# Designing a minibinder against a DUF2591 protein

A phenylalanine sits in a loop of the target, a DUF2591 domain-containing protein from Alteromonadales, close in sequence to a proline, a methionine and a lysine. A helical minibinder of 86 residues is modelled against this site.

Target sequence: MKTINVETRNLNSNAIDWAIATIKGFPIKYDPMGFKTGTQAGFWIWDEAINGKMLLIGENYSPSTSWTDGGVIIENEGISLIKFDGWIAKTVDGIEAVGETPLVAAMRAYIVTNLGESTEVPEYLL

Starting binder: SVEELIEEILEENEGSDDYFEIIEEIAELIVEEGEENAEDPEEFYKENALEAAKLFLKQYDGSPDDKEKIEKLAKVFLDEIEDALQ

Predicted complex (target, then binder):
Amino acid sequence: MKTINVETRNLNSNAIDWAIATIKGFPIKYDPMGFKTGTQAGFWIWDEAINGKMLLIGENYSPSTSWTDGGVIIENEGISLIKFDGWIAKTVDGIEAVGETPLVAAMRAYIVTNLGESTEVPEYLL
Amino acid sequence: SVEELIEEILEENEGSDDYFEIIEEIAELIVEEGEENAEDPEEFYKENALEAAKLFLKQYDGSPDDKEKIEKLAKVFLDEIEDALQ
């Protein structure tokens, strides 16, 4: 699959969710037609050890839009959130990122901390 | 024949969940055969992407005659052929 380097601060939600799943070390596979699930194409978190439970990245695992998924990361990492014209997130290491929502800001800051200012993402997500 | 080579790749990968890696392998094969043998590479890639999609759907979905699925999957093969050419 073709990948492209993108400035981390410009990642869209789908690319954010994928990058975080990669940082977490989740087993990810691309299913172009929904062959395994019978449902839809996409990047799936694939864990054959957990009763065949699979999570579609961006819908069933979505830390950039789901407080259940993203809030755990904010709490565990100690990410601070500041509201002004949008949202600013700041890590304990002093890394800052901005976003239109607190989750997007926080997840971008988390990705910068772990992958740096440039993130390699599948072109399909862009 | 290119069809027979595609079938061999699919047989070697029977039961695999690495769908996109198999698609990449088939796309690379189609590129190699087109570079060596095709009078009209663009038509060759289009024809073999459609055939690859039908064979793939037969093995992994049981729907080798579903035109909508064939067109959708053939586009995936064509995108990978294009990537392999670059």
């Amino acid at each position: 699959m073709k990948t492209i380097n993108v400035e981390t601060r410009n990642l869209n939600s789908n690319a954010i969710d994928w990058a975080i799943a990669t940082i977490k070390g989740f087993p990810i596979k691309y299913d172009p037609m929904g062959f395994k699930t019978g449902t839809q194409a996409g990047f799936w978190i694939w864990d054959e050890a957990i009763n065949g439970k699979m999570l579609l990245i961006g819908e069933n695992y979505s830390p950039s839009t789901s407080w259940t998924d993203g809030g755990v990361i904010i709490e565990n990492e100690g990410i601070s959130l500041i509201k002004f014209d949008g949202w600013i997130a700041k890590t304990v290491d002093g890394i800052e990122a901005v976003g239109e929502t607190p989750l997007v800001a926080a997840m971008r800051a988390y990705i910068v901390t772990n992958l740096g200012e440039s993130t390699e993402v599948p072109e399909y997500l862009l | 024949s290119v069809e027979e080579l595609i079938e061999e790749i699919l047989e070697e990968n029977e039961g695999s969940d690495d769908y996109f890696e198999i698609i990449e392998e088939i796309a690379e094969l189609i590129v190699e055969e087109g570079e060596e043998n095709a009078e009209d590479p663009e038509e060759f890639y289009k024809e073999n992407a459609l055939e690859a999609a039908k064979l793939f759907l037969k093995q992994y979905d049981g729907s080798p005659d579903d035109k909508e699925k064939i067109e959708k999957l053939a586009k995936v093969f064509l995108d990978e052929i294009e990537d392999a050419l670059q």

All structures and outcomes here are computed predictions, not laboratory measurements. Each design makes one replacement in the current lead, the best binder so far, which at first is the starting sequence.

## 1. I to K at position 23

Would the binder be expected to bind better or worse after I to K at position 23?

Prediction: Far worse. In helix 2, the binder's I23 rests against the target's P32, whereas the lysine design cannot be placed reliably. A long, charged side chain probably fits poorly beside the nonpolar proline ring.

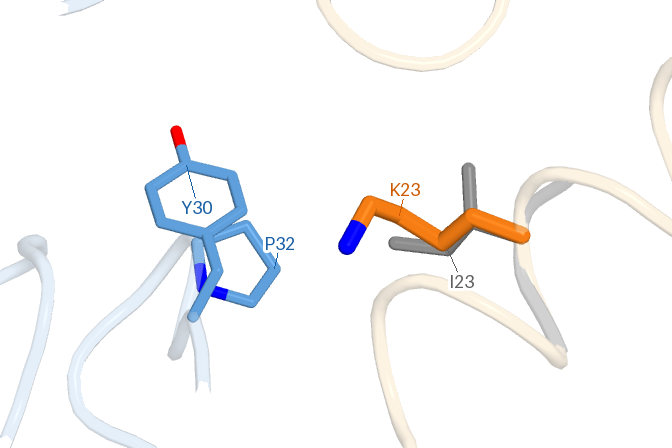
I to K at position 23, overlaid on the earlier pose, with the old side chain gray, the new one orange and target Y30 and P32 blue. In every panel, a dashed line is a polar contact in that particular model; the description keeps to bonds found in a majority of the models.

## 2. D to N at position 61

Would D to N at position 61 make a stronger or a weaker candidate?

Prediction: Weaker, it seems. The binder's D61, in helix 3, touches the target's F35, and with asparagine the binding arrangement becomes uncertain. The two side chains are similar in size, so the lost charge may matter, although D61 shows no salt bridge to the target.

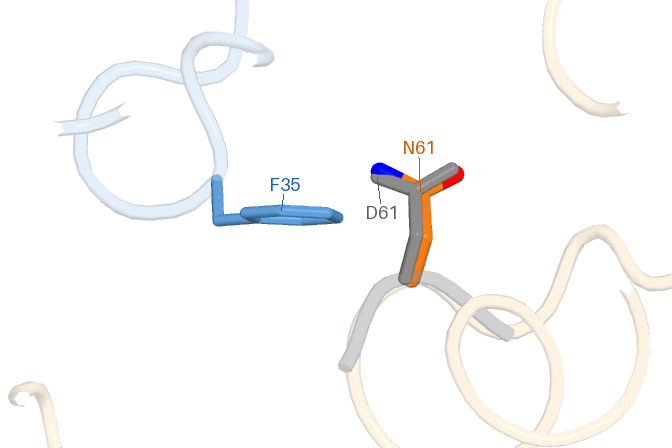
D to N at position 61, with target F35.

## 3. F to L at position 56

Does F to L at position 56 hurt or help modelled binding?

Prediction: It hurts badly. The binder's F56, in helix 3, lies against the target's F35, and leucine leaves no dependable complex. Since leucine is also hydrophobic, the ring's size and flat shape are likely what count.

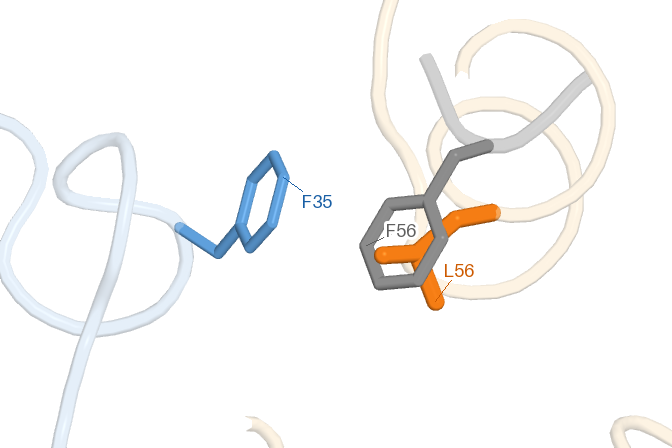
F to L at position 56, with target F35.

## 4. D to P at position 17

Does D to P at position 17 raise, lower or preserve predicted binding?

Prediction: It lowers it sharply. From a binder loop, D17 forms a salt bridge with the target's K36 and touches its W46, despite the like charge of target E48 nearby. The proline design finds no convincing placement. Proline cannot form that salt bridge and may also distort the loop.

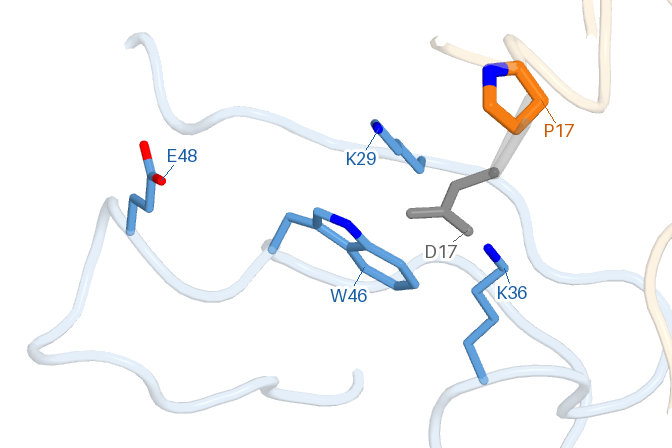
D to P at position 17, with target K29, K36, W46 and E48.

## 5. L to M at position 57

What is the verdict on L to M at position 57?

Prediction: Detrimental. Both side chains reach the target's F35 from helix 3, but the binder's V76 now loses contact with the target's P32. The more flexible methionine may shift how the binder sits.

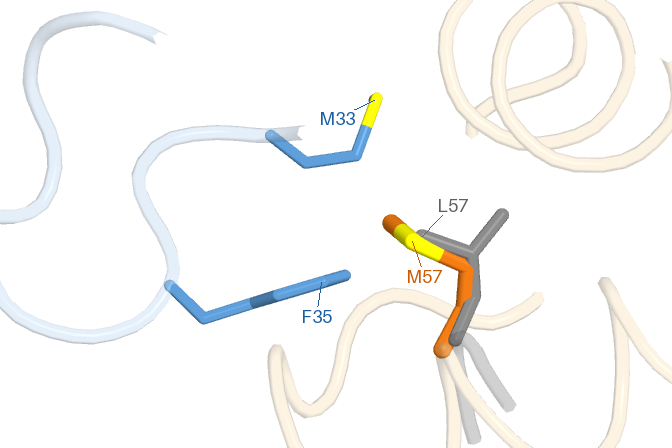
L to M at position 57, with target M33 and F35.

## 6. D to S at position 61

Briefly, what does D to S at position 61 do to computed binding?

Prediction: It impairs it. Serine only grazes the target's F35, where aspartate makes fuller contact. A new hydrogen bond from binder Y19 to the backbone of target K36 does not compensate. Both neutral replacements fall short, which suggests a preference for aspartate's charge.

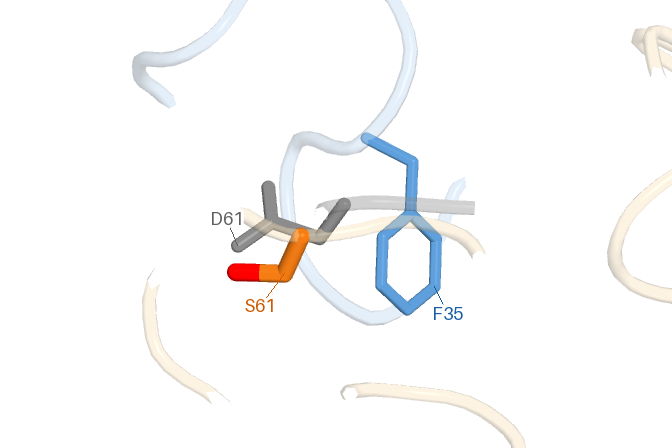
D to S at position 61, with target F35.

## 7. K to P at position 69

Is binding expected to be better or worse after K to P at position 69?

Prediction: Much worse. The binder's K69, in helix 4, leans on the target's M33, and proline leaves the docking unresolved. Proline lacks both lysine's long hydrocarbon stem and a backbone NH, so it may disturb the contact and the helix.

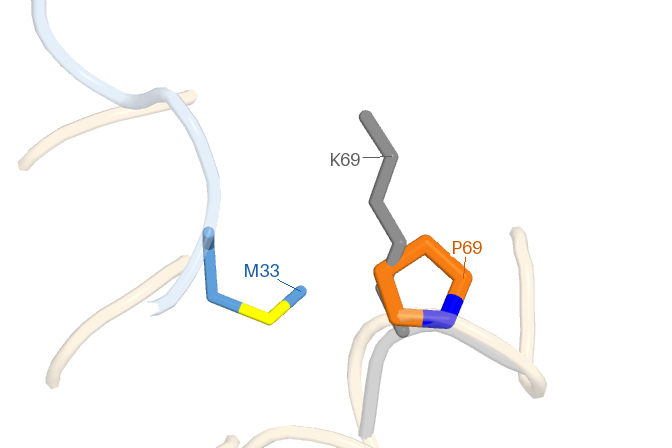
K to P at position 69, overlaid on the earlier pose, with target M33.

## 8. F to M at position 20

Is the design with F to M at position 20 a stronger or a weaker candidate?

Prediction: Stronger, it seems. In helix 2, the binder's F20 touches the target's M1 and Y30. Methionine keeps Y30 and trades M1 for the target's P32, perhaps because a flexible nonpolar chain follows this surface better than a rigid ring. This design becomes the current lead.

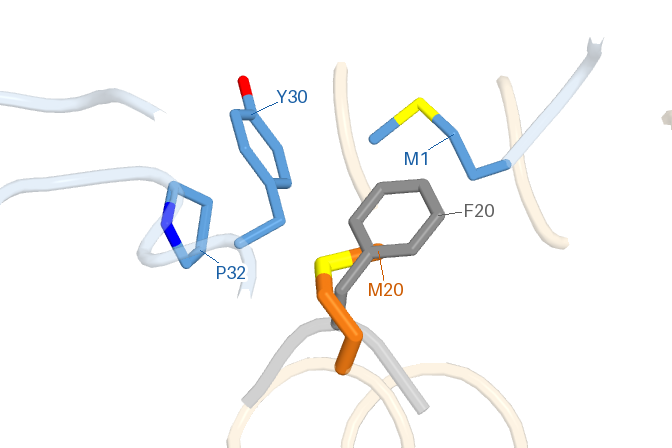
F to M at position 20, with target M1, Y30 and P32.

## 9. V to Y at position 76

Does V to Y at position 76 help or hurt predicted binding?

Prediction: It hurts greatly. The binder's V76, in helix 4, meets the target's P32, while tyrosine yields no trustworthy arrangement. Its ring is probably too bulky for the space.

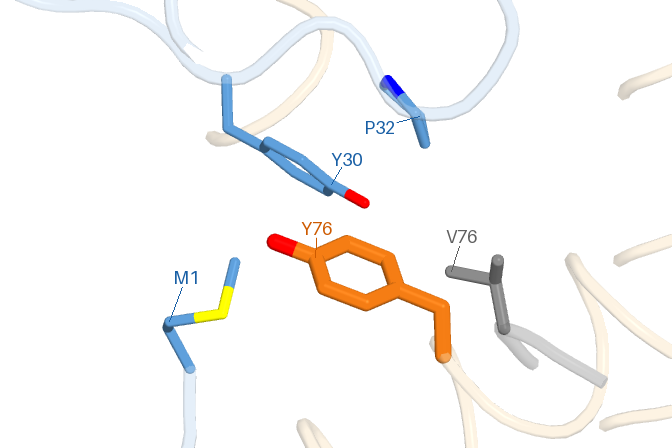
V to Y at position 76, with target M1, Y30 and P32.

## 10. L to Q at position 73

Is modelled binding raised, lowered or preserved by L to Q at position 73?

Prediction: Lowered, by a wide margin. The binder's L73, in helix 4, nestles against the target's M33, and the glutamine design has no clear placement. A polar amide seems ill suited to this hydrophobic contact.

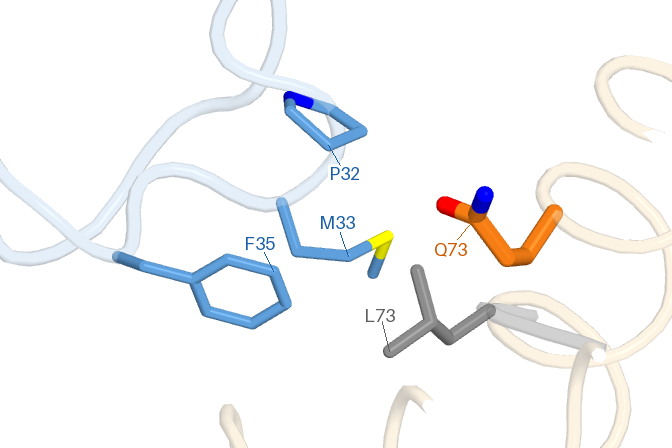
L to Q at position 73, with target P32, M33 and F35.

## 11. V to K at position 76

What is the verdict on V to K at position 76?

Prediction: Strongly detrimental. Valine's contact with the target's P32 gives way to an uncertain complex. Like tyrosine, lysine is larger than valine, so crowding is plausible, and its charge may add to the cost.

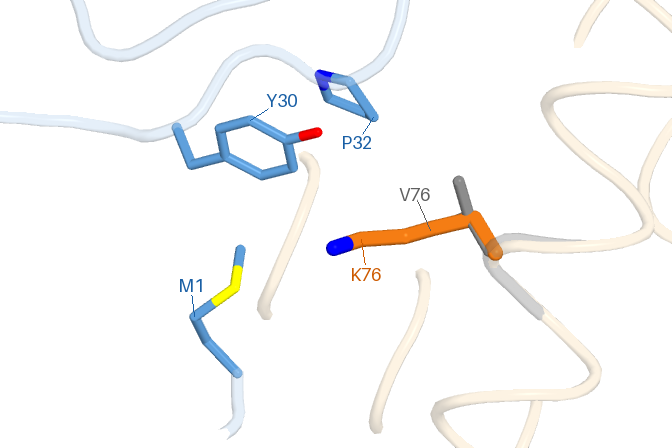
V to K at position 76, overlaid on the earlier pose, with target M1, Y30 and P32.

## 12. E to A at position 8

In short, how does E to A at position 8 affect computed binding?

Prediction: It improves it. Neither side chain at this helix 1 position contacts the target consistently. Elsewhere, binder M20 now reaches target M1, binder E80 hydrogen-bonds to target Y124, and binder D83 hydrogen-bonds to the backbone of target K2. Alanine favors helices and may steady the fold, but the contacts do not show how the effect arises. This design, which retains M20, becomes the current lead.

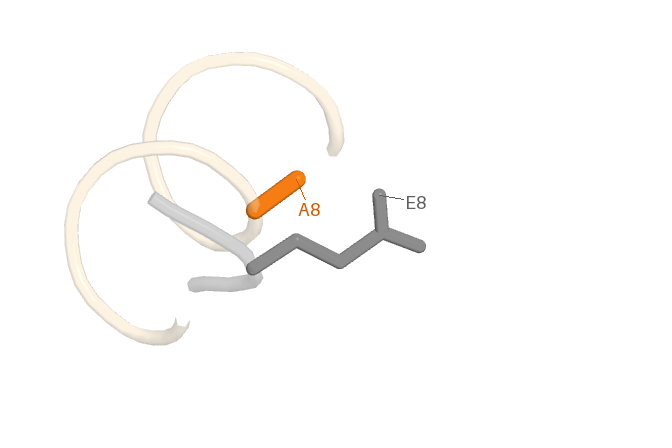
E to A at position 8, with no target residue close enough to draw.

## 13. I to M at position 23

Would the binder be predicted to bind better or worse after I to M at position 23?

Prediction: Far worse. Isoleucine in the current lead only brushes the target's P32, as does methionine. However, binder Y19, V76 and E80 lose their respective contacts with target W46, P32 and Y124, while binder E82 gains a salt bridge to target K2. Together with the lysine result, this suggests that isoleucine's branched shape helps position the rest of the interface.

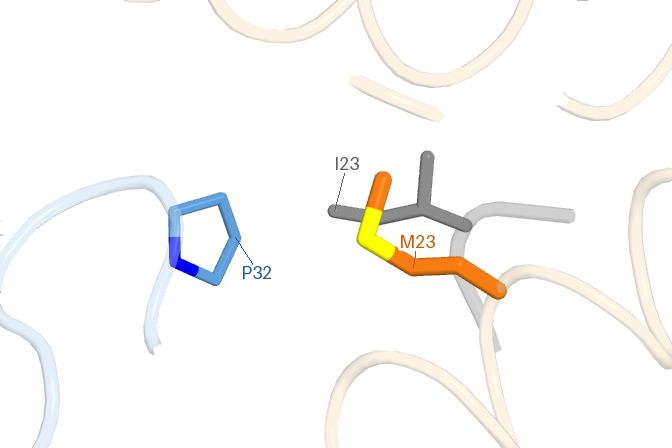
I to M at position 23, with target P32.

## 14. Y to F at position 19

Does Y to F at position 19 give a stronger or a weaker candidate?

Prediction: Weaker, it seems. From helix 2, either ring lies against the target's D31, P32, F35, K36 and W46. Only tyrosine hydrogen-bonds to the backbone of target K36, so the missing hydroxyl is the likely cause.

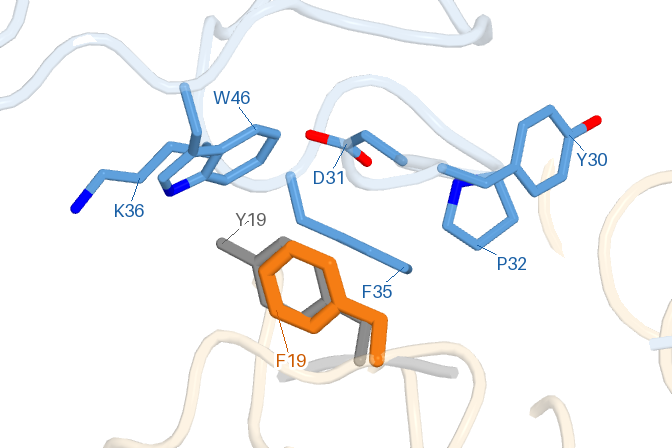
Y to F at position 19, with target Y30, D31, P32, F35, K36 and W46.

## 15. D to V at position 79

Is D to V at position 79 expected to hurt or help binding?

Prediction: It helps. In helix 4, the binder's D79 hardly reaches the target's Y124, whereas valine settles against both Y124 and the target's K2. A nonpolar side chain probably suits that ring and the lysine's stem better than a carboxylate does.

Binder V76 also gains contact with target Y124, and binder E80 touches target M1 and hydrogen-bonds to the backbone of target K2. Binder D83 loses its own bond to that backbone, and binder Y19 leaves target W46. This design becomes the current lead, keeping A8 and M20.

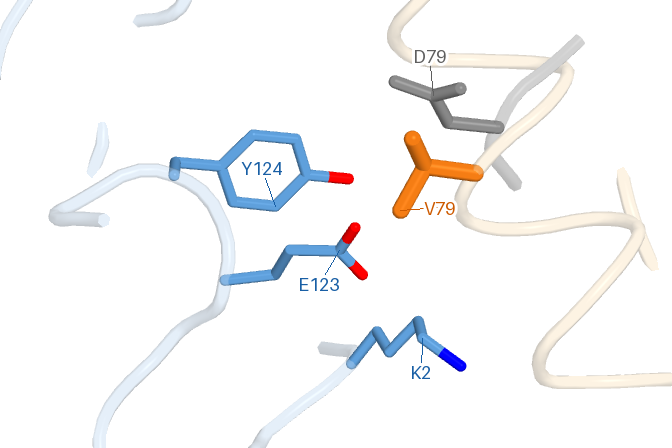
D to V at position 79, with target K2, E123 and Y124.

## 16. V to L at position 76

Does V to L at position 76 raise, lower or preserve predicted binding?

Prediction: It lowers it greatly. Leucine keeps valine's contacts with the target's P32 and Y124, but binder M20, L73 and V79 part from target M1, P32 and K2, respectively. Even one extra carbon may wedge the surfaces apart, consistent with the tyrosine and lysine results.

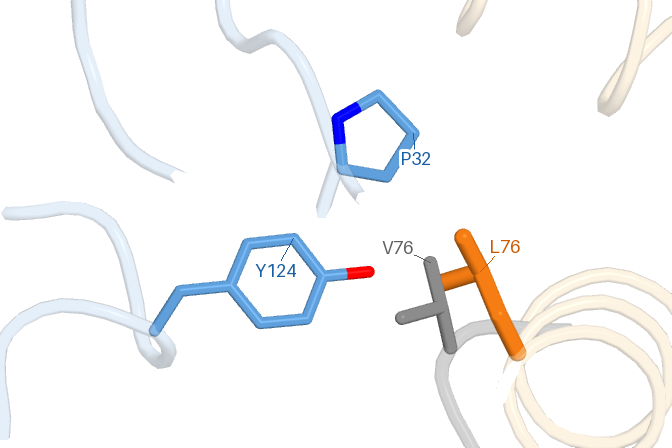
V to L at position 76, with target P32 and Y124.

## What this target wants from a binder

Design 15 is the best overall, combining E to A at position 8, F to M at position 20 and D to V at position 79. Its interface is confidently modelled, and it is predicted to bind far better than the start.

Final binder: SVEELIEAILEENEGSDDYMEIIEEIAELIVEEGEENAEDPEEFYKENALEAAKLFLKQYDGSPDDKEKIEKLAKVFLVEIEDALQ

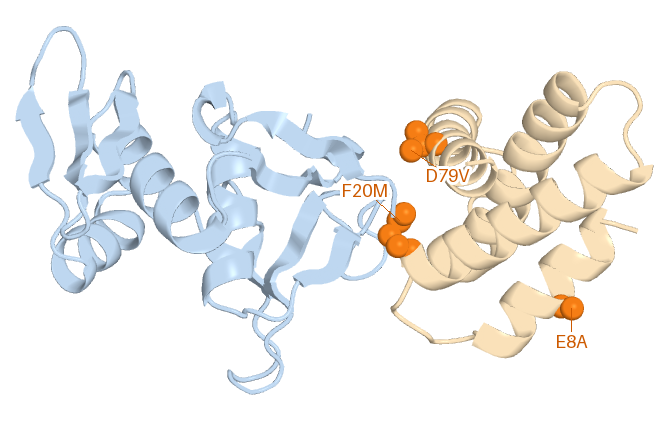
The final complex, with the target pale blue, the binder pale orange and side chains that differ from the start as orange spheres.

Around the target's F35, the predictions favor an aromatic F56, a branched L57 and an acidic D61 on the binder, alongside the untested Y60. They favor tyrosine at binder position 19, for its ring and its hydrogen bond, and aspartate at 17, which pairs with target K29 and K36 in the final complex.

Near the target's P32 and M33, they favor keeping the binder's K69, a hydrophobic L73 and a small V76, with I23 apparently in a supporting role. Toward the target's M1, K2, Y30 and Y124, they favor a flexible M20 and a nonpolar V79 on the binder, with E80 supplying hydrogen bonds. Away from the interface, alanine is preferred to glutamate at binder position 8.

The predictions disfavor proline at binder positions 17 and 69, longer chains at 23, a polar amide at 73 and added bulk at 76. Even conservative replacements can be costly, so shape appears to matter here as well as hydrophobicity.